Student: The target is alanine racemase from Ectothiorhodospiraceae: MTRLARATVDLGALRHNLAVARQAAPSARVIAVLKANGYGHGLLQVAAALAQADAFAVSCMAEASRLRLAGYRHRIILLAGYFEPDELPLFDRYALDPVIHAEWQLAPLERSTLQRPLDVWLKVDTGMHRLGFPAGQVCEVYQRLRSMPSVASVRFMTHLARADNRRDPTTRMQLETFEAACQGLSGERSIANSAATLAWRQTHAQWVRPGIMLYGCSPFIDGLESPALWPVQTLEARLVAVNYHRRGDLIGYGGIYACPEAMPVGVVSVGYGDGYPRHAPSGTPLLVAGREVSLVGRVSMDMLSVDLRSAPNAQVGDLVVLWGESLPVGRVAEQCGTIAYELLCKLTSRVQFRYVNRPTNMRET

The starting design is a 70-residue minibinder: MTFEEAWEKGLELIDSYEKENPELMEAFRKFRDGEEEFDEGDEYPAALFEDKGPFKVPEEAGDIVEEALR

This is the structural model for those sequences.
């Protein structure tokens, strides 16, 4: 017996969104970001849908190994490189590109006796202040990398912190820092994430790294215009109860919602044990039988409650959409004080995944 | 088990599946490589995505290898 909670992944929409990235950055090659199990969608299935990408990016050896075991032959970039020096032979054996982002990585790489030298990506910290060498060290690190027998080529990478805000000058400042740090040094560049792919042409360089946009979510926090992205994931469940409550009745744990009048309240078979955010406030939107309703009360481990006043014909067994085509996950995320990434990545193994491969022309019409 | 032993065990799992399911593995490889074109209207054949389908076997092989990485 299966639970009613189901995530449907539209592989055709992934292909469409890859085409959107290519159209936005026609002079660049595309690194499809697949980390975190394809942003929670299924690593191997997402990689198949994105087979036309020029390369893949993942976060660890386990993800890269799964791709190689499945027979994927794409260039694969590990965005954090190796975590221990004894991973280096695996980069050689399985043809993987490490990102070099910290001083400690240099001596192990220099001492390595690899069968084939590696293509590496030198990460420059331009203001994100997570990983990467300070801008002032880049030339020295580059020259050292180029002198290593274990290094075949050096490309450059940085990560933008605020490209999601089209009016924030930080993206231009990071670009200027990156260009100055890499000035006169040979090698391809990768700068742009999803937001910069769509909104910052000057950051396109030779390689773009779309992540979230491939999964059908706008990368922008101040969405003035939505890009032509198609939603990829639909999360759905069923209405398992319809109860009639009176004015003042308290709903759920902590009694944080009081019914303002006599009203129908629905119970939905999705909770935080499935990955729905426990902190979702009352008022968070859902669809019941195609009608928008509001979450009421605290999300439980296995269930949540909804105000059915706007869906007067709702019955037990009716379809509930938590997010999807008619209710964008970004809208739910905004209401919850989070981002689409978190909602998509946190679905648990309790959710049943289904894959569809709809023709792209159906959505255009 | 070592990483190398886990890798070989994972490959043996995939090879065993292919010997018993050659047509499904061929369909998987075409889909993986982007050689399948979408037809109008219909979902992709459910057999690729079933619990015992050709995507699941490389995932299981990956689980074996991931455990050895720990």
């Amino acid at each position: 017996m299966t639970r009613l909670a189901r995530a449907t992944v539209d592989l055709g929409a992934l292909r469409h969104n890859l085409a959107v990235a290519r159209q936005a950055a026609p002079s660049a090659r595309v690194i499809a970001v697949l980390k975190a199990n394809g942003y929670g969608h299924g690593l191997l299935q997402v990689a198949a849908a994105l087979a036309q990408a020029d390369a893949f990016a993942v976060s660890c050896m386990a993800e890269a190994s799964r791709l190689r075991l499945a027979g994927y032959r794409h260039r694969i970039i590990l965005l954090a490189g190796y975590f221990e020096p004894d991973e280096l032979p695996l980069f050689d054996r399985y043809a993987l590109d490490p990102v070099i982002h910290a001083e400690w990585q240099l001596a192990p790489l220099e001492r390595s006796t690899l069968q084939r030298p590696l293509d590496v990506w030198l990460k420059v910290d331009t203001g994100m202040h997570r990983l990467g060498f300070p801008a002032g060290q880049v030339c020295e690190v580059y020259q050292r990398l180029r002198s290593m027998p274990s290094v075949a080529s050096v490309r450059f990478m940085t990560h933008l912190a605020r490209a999601d805000n089209r009016r924030d000058p930080t993206t231009r400042m990071q670009l200027e820092t990156f260009e100055a740090a890499c000035q006169g040094l040979s090698g391809e560049r990768s700068i742009a994430n999803s937001a910069a792919t769509l909104a910052w042409r000057q950051t396109h360089a030779q390689w773009v790294r779309p992540g979230i946009m491939l999964y059908g979510c706008s990368p922008f926090i101040d969405g003035l215009e939505s890009p032509a992205l198609w939603p990829v994931q639909t999360l759905e469940a069923r209405l398992v109860a319809v109860n009639y409550h009176r004015r003042g009745d308290l709903i759920g744990y902590g009694g944080i919602y009081a019914c303002p009048e006599a009203m129908p309240v629905g119970v939905v078979s999705v909770g935080y044990g499935d990955g729905y955010p426990r902190h979702a406030p009352s008022g968070t939107p859902l669809l019941v039988a195609g009608r928008e309703v509001s979450l009421v009360g605290r999300v439980s481990m296995d269930m949540l409650s909804v105000d059915l006043r706007s869906a007067p014909n709702a019955q037990v067994g009716d379809l509930v959409v938590l997010w999807g085509e008619s209710l964008p996950v970004g809208r739910v995320a905004e209401q919850c004080g989070t981002i689409a990434y978190e909602l998509l990545c946190k679905l648990t193994s309790r959710v049943q995944f289904r894959y569809v491969n709809r023709p792209t022309n159906m959505r255009e019409t | 088990m070592t990483f190398e032993e886990a890798w070989e065990k994972g490959l043996e799992l995939i090879d065993s599946y292919e010997k018993e399911n050659p047509e499904l593995m061929e369909a998987f490889r075409k889909f993986r490589d982007g050689e399948e074109e979408f037809d109008e209207g219909d979902e992709y054949p459910a057999a690729l995505f079933e619990d015992k389908g050709p995507f699941k076997v490389p995932e299981e092989a990956g689980d074996i290898v991931e455990e050895a990485l720990r």

Where do they meet?

Tutor: All the complexes here are modelled, so every binding outcome is a prediction, not a measurement. Binder helices 1 and 4 cover a helical stretch of the target from Met61 to Ala70, with helix 1 also reaching Leu90, Arg93 and Tyr94. The middle of the binder lies against target Leu11, Gln45, Ala48, Tyr355 and Asn357. Each mutant is compared with the parent, the best design so far.

Student: Suppose glutamate 37 to leucine is introduced into the binder. What happens to binding?

Tutor: Little change is predicted, so the parent stays. Neither side chain makes lasting contact with the target from this loop position.

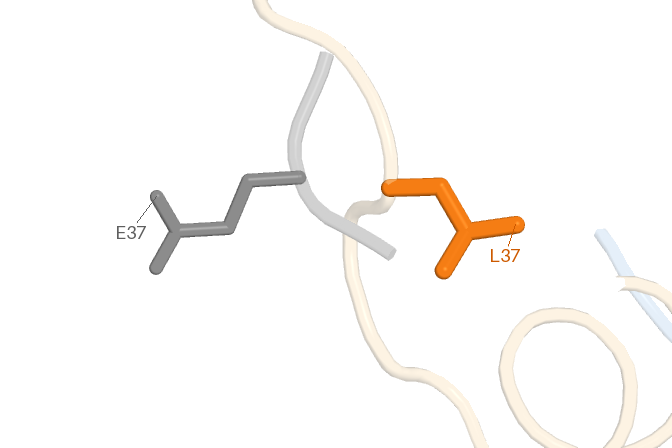
Glutamate 37 to leucine, with the old binder overlaid on the new pose: old side chain gray, new one orange, and target residues, blue in close-ups, too distant to appear. Throughout, dashed lines are the polar contacts of just the one model drawn; the text counts only contacts that most of the models share.

Student: Give a verdict on tryptophan 7 to tyrosine, phenylalanine 38 to aspartate and glycine 62 to phenylalanine: tighter, looser or the same?

Tutor: Far looser, by prediction. In the parent, Trp7 rests against target Ser65, Arg68, Leu69 and Tyr94, Phe38 meets target Arg15 and Asn357, and Gly62 grazes target Arg66 and Leu69. The mutant cannot be placed reliably, so lost packing and crowding are only possible explanations.

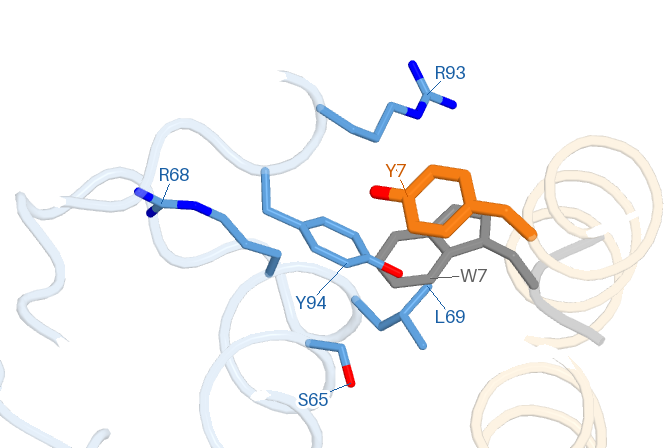
Tryptophan 7 to tyrosine, with target Ser65, Arg68, Leu69, Arg93 and Tyr94.

Student: How is binding affected by phenylalanine 3 to arginine?

Tutor: Negatively, in the model. Phe3 in helix 1 lies against target Leu90 and Tyr94. Arginine instead forms a salt bridge with target Asp86, and other contacts shift, including binder Trp7 losing target Arg68. The charge pair apparently cannot replace the nonpolar packing.

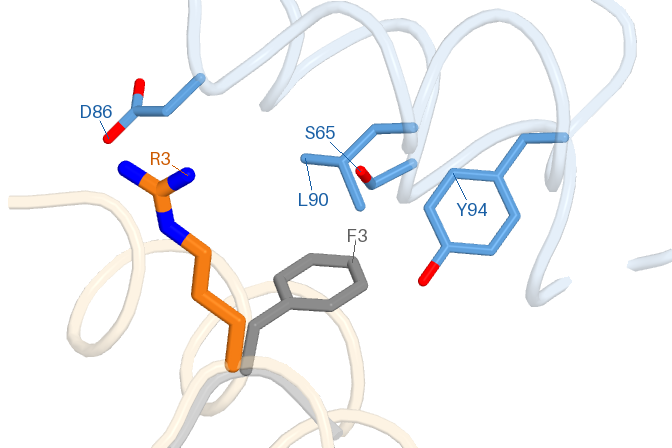
Phenylalanine 3 to arginine, with target Ser65, Asp86, Leu90 and Tyr94.

Student: Suppose someone swaps in tryptophan 7 to phenylalanine. Is that an upgrade?

Tutor: No, a predicted downgrade. Phenylalanine keeps target Arg68, Leu69 and Tyr94 but loses Ser65, suggesting that this patch suits tryptophan's larger double ring.

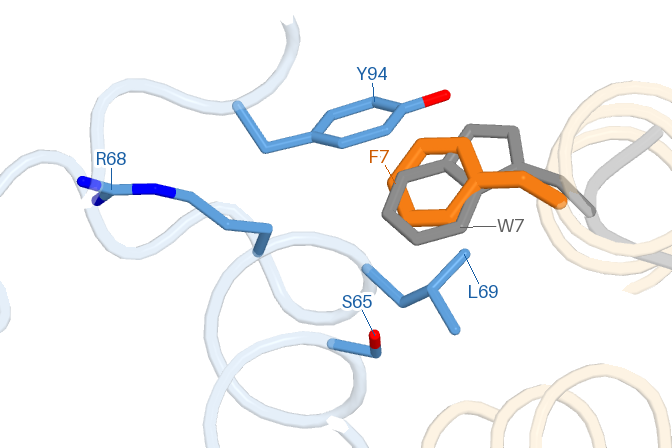
Tryptophan 7 to phenylalanine, with target Ser65, Arg68, Leu69 and Tyr94.

Student: True or false: with phenylalanine 31 to lysine, the mutant binds less well than the parent.

Tutor: True, it is expected to bind far less well. Phe31 in helix 2 covers target Leu11 and Ala48. A charged lysine probably suits that nonpolar surface poorly, though there is no dependable model of where it ends up.

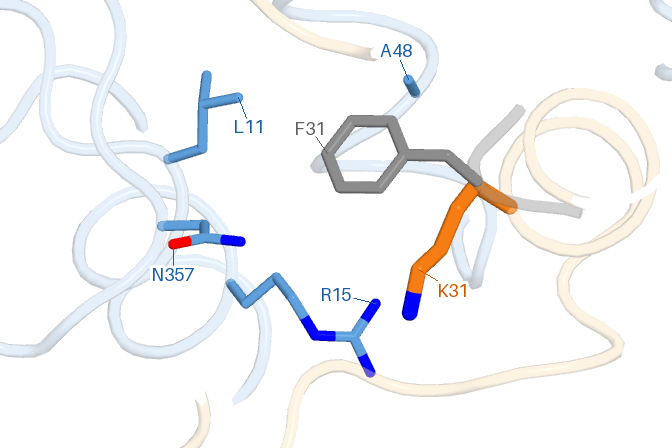
Phenylalanine 31 to lysine, with target Leu11, Arg15, Ala48 and Asn357.

Student: Before I put alanine 61 to leucine on the order sheet, does it hurt binding?

Tutor: Yes, predicted binding suffers badly. Ala61 in helix 4 only brushes target Leu69, yet with leucine the binder's placement becomes uncertain. There may be no room for a larger side chain, but the contacts don't establish that.

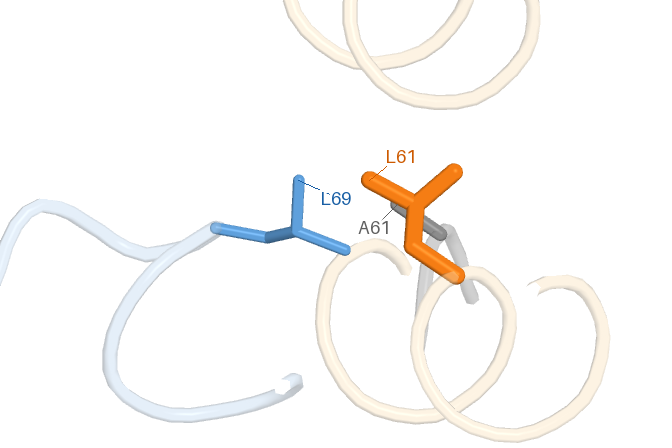
Alanine 61 to leucine, with target Leu69.

Student: What happens if proline 58 to leucine is introduced?

Tutor: Binding is predicted to improve greatly, and this mutant becomes the parent. Both residues sit against target Ala70. Elsewhere, binder Ile14 gains target Leu69, while binder Glu59 loses its packing against target Leu44. Those changes hardly explain so large a gain. Leucine may suit helix 4 better, since it has the backbone NH that proline lacks, or it may fit Ala70 more snugly.

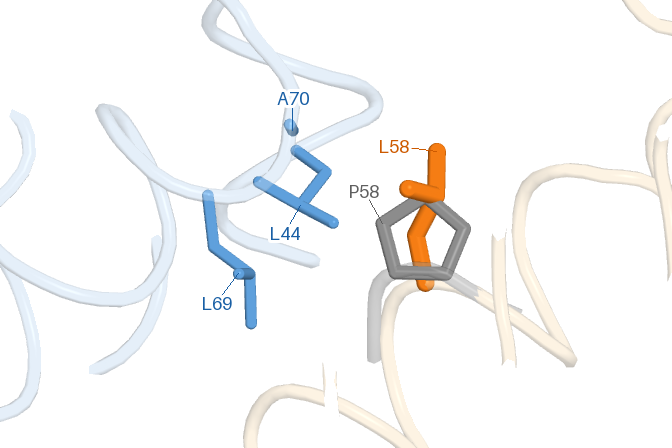
Proline 58 to leucine, with target Leu44, Leu69 and Ala70.

Student: Tighter, looser or the same with aspartate 33 to asparagine, aspartate 39 to alanine and aspartate 63 to glutamate?

Tutor: About the same, as computed, so none is kept. Before and after, position 33 skims target Ala51 and Gln52, and position 39 skims target Asn357. Binder Glu63 loses the salt bridge that Asp63 makes with target Arg66, which suggests that this pair is dispensable.

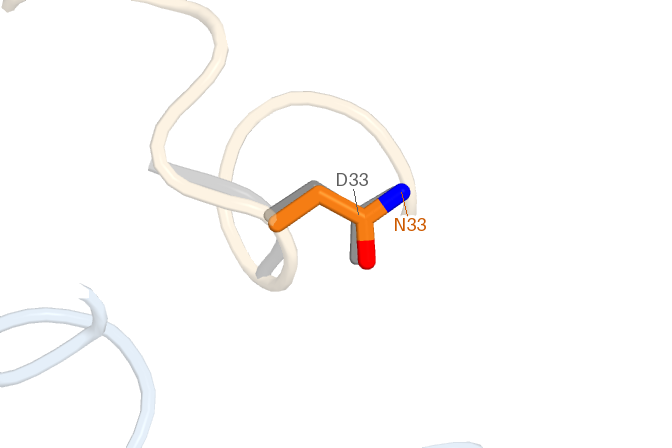
Aspartate 33 to asparagine, with no target residue near enough to draw.

Student: How does glutamate 37 to leucine affect binding in this parent?

Tutor: It doesn't, really, according to the prediction. The loop residue again has no stable target contact in either form, and the parent stays.

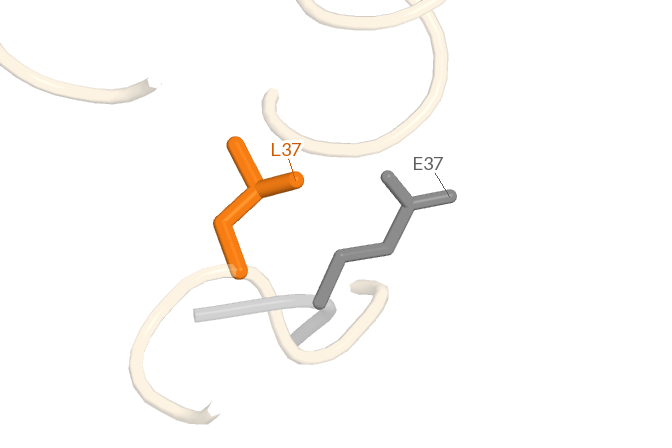
Glutamate 37 to leucine, with no target residue within drawing range.

Student: Is glutamate 43 to glutamine an upgrade?

Tutor: No, the model makes it more of a wash, and it isn't kept. Neither residue engages the target steadily from helix 3, so the charge probably matters little.

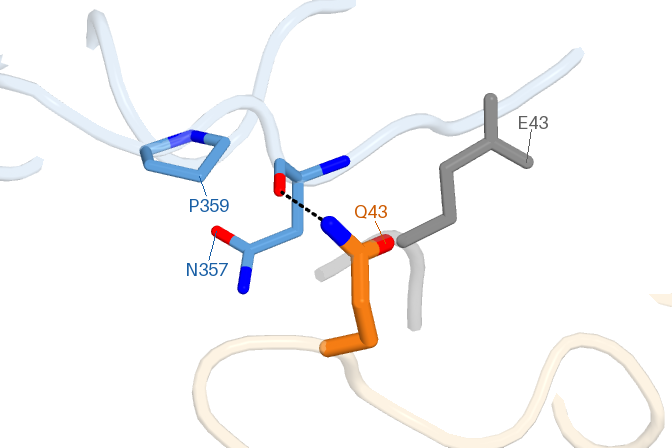
Glutamate 43 to glutamine, with the old binder overlaid on the new pose beside target Asn357 and Pro359.

Student: True or false: valine 65 to isoleucine leaves binding weaker than the parent's.

Tutor: False; it is predicted to bind about as well. The extra carbon turns a glancing contact between helix 4 and target Ser65 and Leu69 into proper packing. More contact brings no clear benefit here, so valine stays.

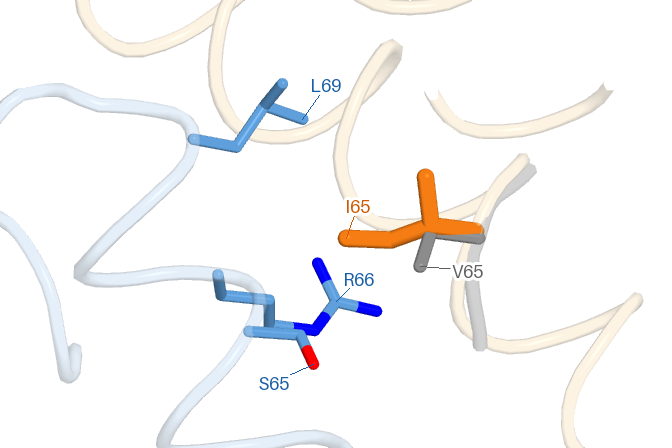
Valine 65 to isoleucine, with target Ser65, Arg66 and Leu69.

Student: Before I order tryptophan 7 to phenylalanine, leucine 58 to valine and glutamate 59 to aspartate together, do they hurt?

Tutor: Yes, computed binding suffers severely. The parent has Trp7 on its patch around target Tyr94, Leu58 on target Ala70, and the Glu59 backbone hydrogen-bonded to target Arg66. The mutant has no trustworthy placement. Phe7 is already unfavorable alone, and valine and aspartate, both poorer helix formers, may also unsettle helix 4.

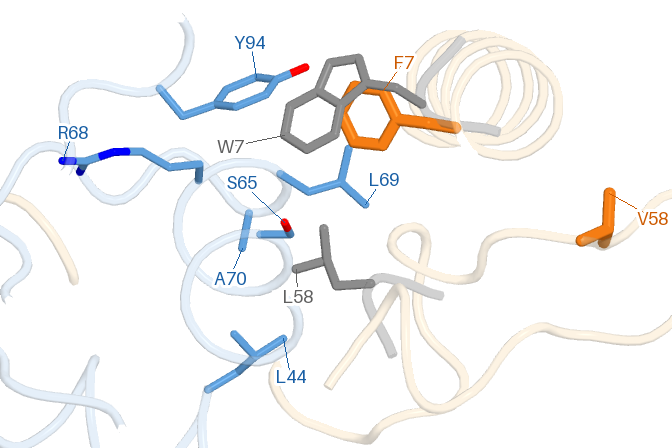
Tryptophan 7 to phenylalanine and leucine 58 to valine, overlaid on the parent's pose, with target Leu44, Ser65, Arg68, Leu69, Ala70 and Tyr94.

Student: Suppose glutamate 37 to leucine, proline 45 to phenylalanine and leucine 48 to methionine go in together. What happens?

Tutor: Binding is expected to improve, and all three pass into the new parent. None of the old residues holds a steady target contact. Now Phe45 in helix 3 lies against target Leu11, Tyr355, Val356 and Asn357. Binder Leu37 meets target Arg15, and its backbone hydrogen-bonds to target Asn357. Binder Glu40 gains target Val356, while Met48 stays unengaged.

The new ring on a largely nonpolar patch is a plausible cause, especially as Leu37 alone is neutral, but no mutant isolates Phe45.

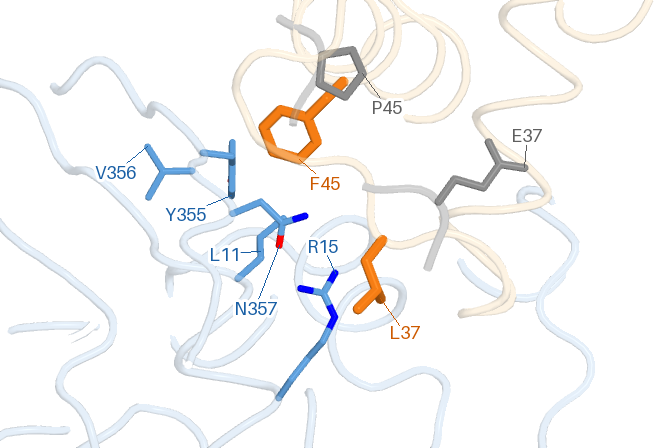
Proline 45 to phenylalanine and glutamate 37 to leucine, with target Leu11, Arg15, Tyr355, Val356 and Asn357.

Student: What is the verdict on arginine 32 to proline, glutamate 66 to alanine and leucine 69 to arginine?

Tutor: Much looser, by prediction. Binder Pro32 still touches target Gly71 and Tyr72, but loses arginine's hydrogen bond to the target's Ala70 backbone and may strain helix 2. In helix 4, Ala66 gives up the salt bridge to target Arg66 and most contact with target Ala62. Binder Arg69 leaves target Met61 and Ala62 to pair with target Glu87. Any of these could contribute.

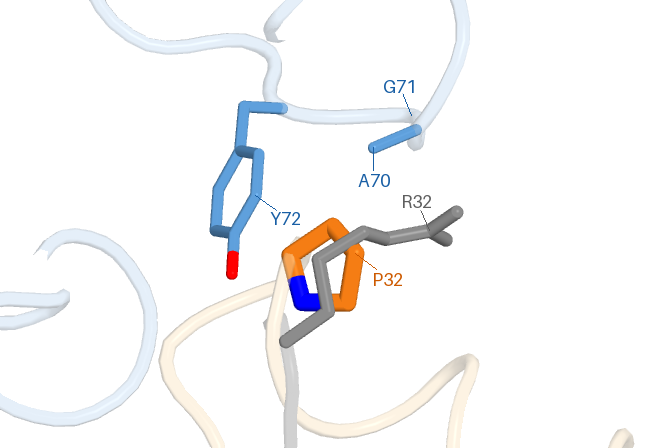
Arginine 32 to proline, with the old binder overlaid on the new pose beside target Ala70, Gly71 and Tyr72.

Student: How is binding affected by glycine 34 to leucine, phenylalanine 55 to glutamine and glutamate 66 to phenylalanine?

Tutor: Very negatively, the prediction says. In the parent, loop residue Gly34 grazes target Ala51 and Gln52, Phe55 in helix 4 covers target Leu44 and Gln45, and Glu66 pairs with target Arg66. Losing loop flexibility, aromatic packing or the charge pair could each matter, but the mutant's complex is too uncertain to tell.

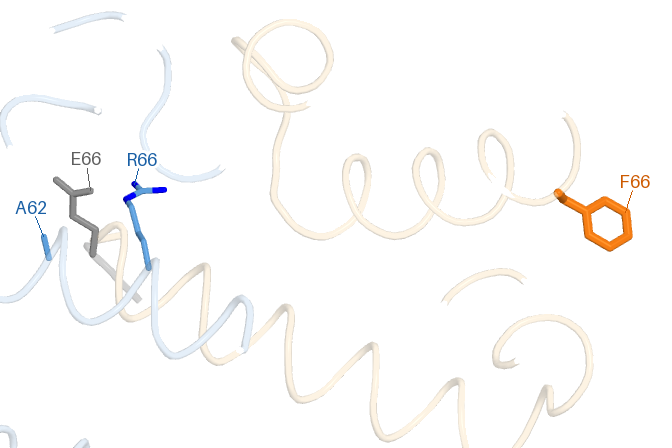
Glutamate 66 to phenylalanine, overlaid on the parent's pose, with target Ala62 and Arg66.

Student: Suppose someone swaps in phenylalanine 3 to leucine, phenylalanine 28 to arginine and glutamate 40 to lysine. An upgrade?

Tutor: No, a modelled downgrade. Binder Leu3 keeps target Leu90 but loses Tyr94. In the loop, Lys40 gives up glutamate's contact with target Val356 and its hydrogen bond to the target's Asn357 backbone. Arg28 in helix 2 turns a faint contact with target Ala70 into a hydrogen bond to its backbone, apparently too little to compensate.

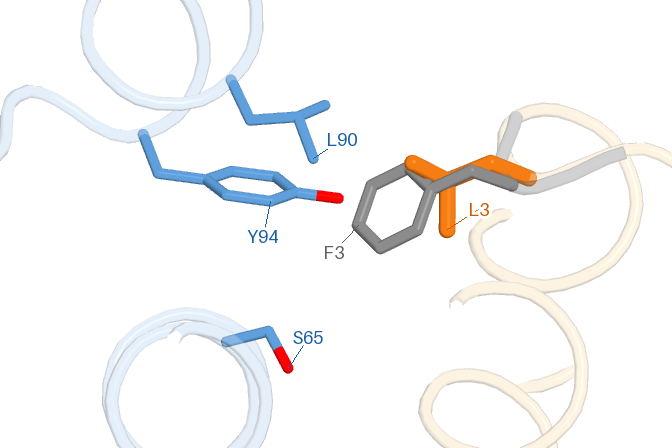
Phenylalanine 3 to leucine, with target Ser65, Leu90 and Tyr94.

Student: True or false: with glutamate 4 to arginine, arginine 32 to phenylalanine and phenylalanine 45 to valine, binding falls short of the parent's.

Tutor: True, it is predicted to fall far short. Binder Arg4 replaces a salt bridge to target Arg93 with a nearby like charge. Binder Phe32 lies against target Ala70, Gly71 and Tyr72 but cannot make arginine's hydrogen bond. Binder Val45 retains only Asn357 from the ring's target patch. The three effects cannot be separated.

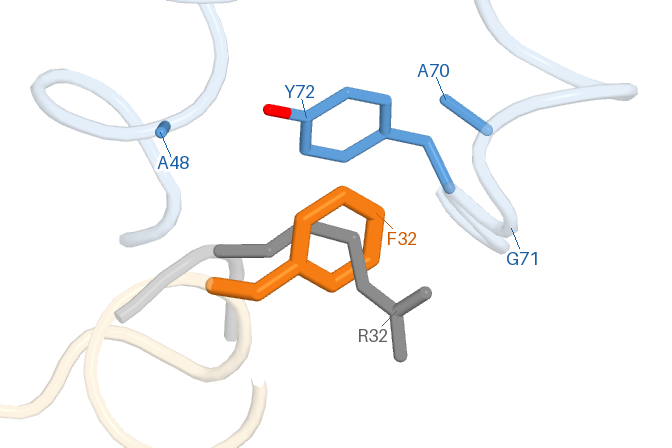
Arginine 32 to phenylalanine, with target Ala48, Ala70, Gly71 and Tyr72.

Student: Which design comes out best overall?

Tutor: The one combining proline 58 to leucine with glutamate 37 to leucine, proline 45 to phenylalanine and leucine 48 to methionine. Its interface is confidently modelled, and its predicted binding is far better than the starting design's.

Its sequence is: MTFEEAWEKGLELIDSYEKENPELMEAFRKFRDGEELFDEGDEYFAAMFEDKGPFKVLEEAGDIVEEALR

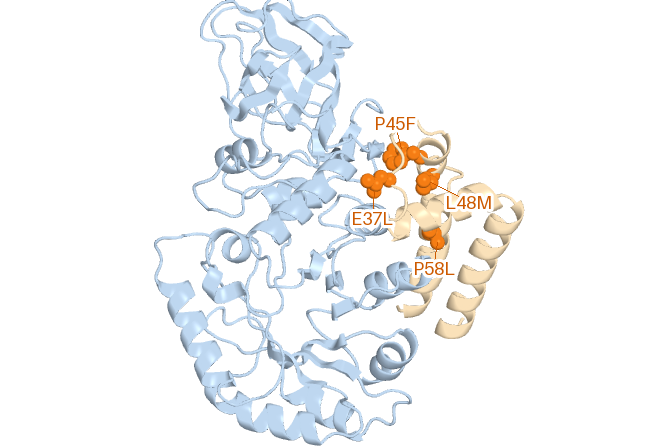
The whole final complex, with the target pale blue, the binder pale orange and side chains that differ from the start as orange spheres.

Student: So what does this target want from a binder?

Tutor: The predictions favor aromatic side chains on its nonpolar patches. The clearest cases are binder Phe3 and Trp7 around target Tyr94, and binder Phe31 on target Leu11 and Ala48. In helix 4, they favor leucine over proline at 58, against target Ala70, and a small alanine at 61.

Support for binder Phe45 and Phe55 comes only from combined substitutions. The same holds for the acidic Glu4 and Glu66 facing target arginines, and for Arg32 and Glu40 hydrogen-bonding to the target's backbone.

The predictions argue against shrinking Trp7, placing a bulky residue at 61, or trading the rings at 3 and 31 for positive charges, even where a new salt bridge forms.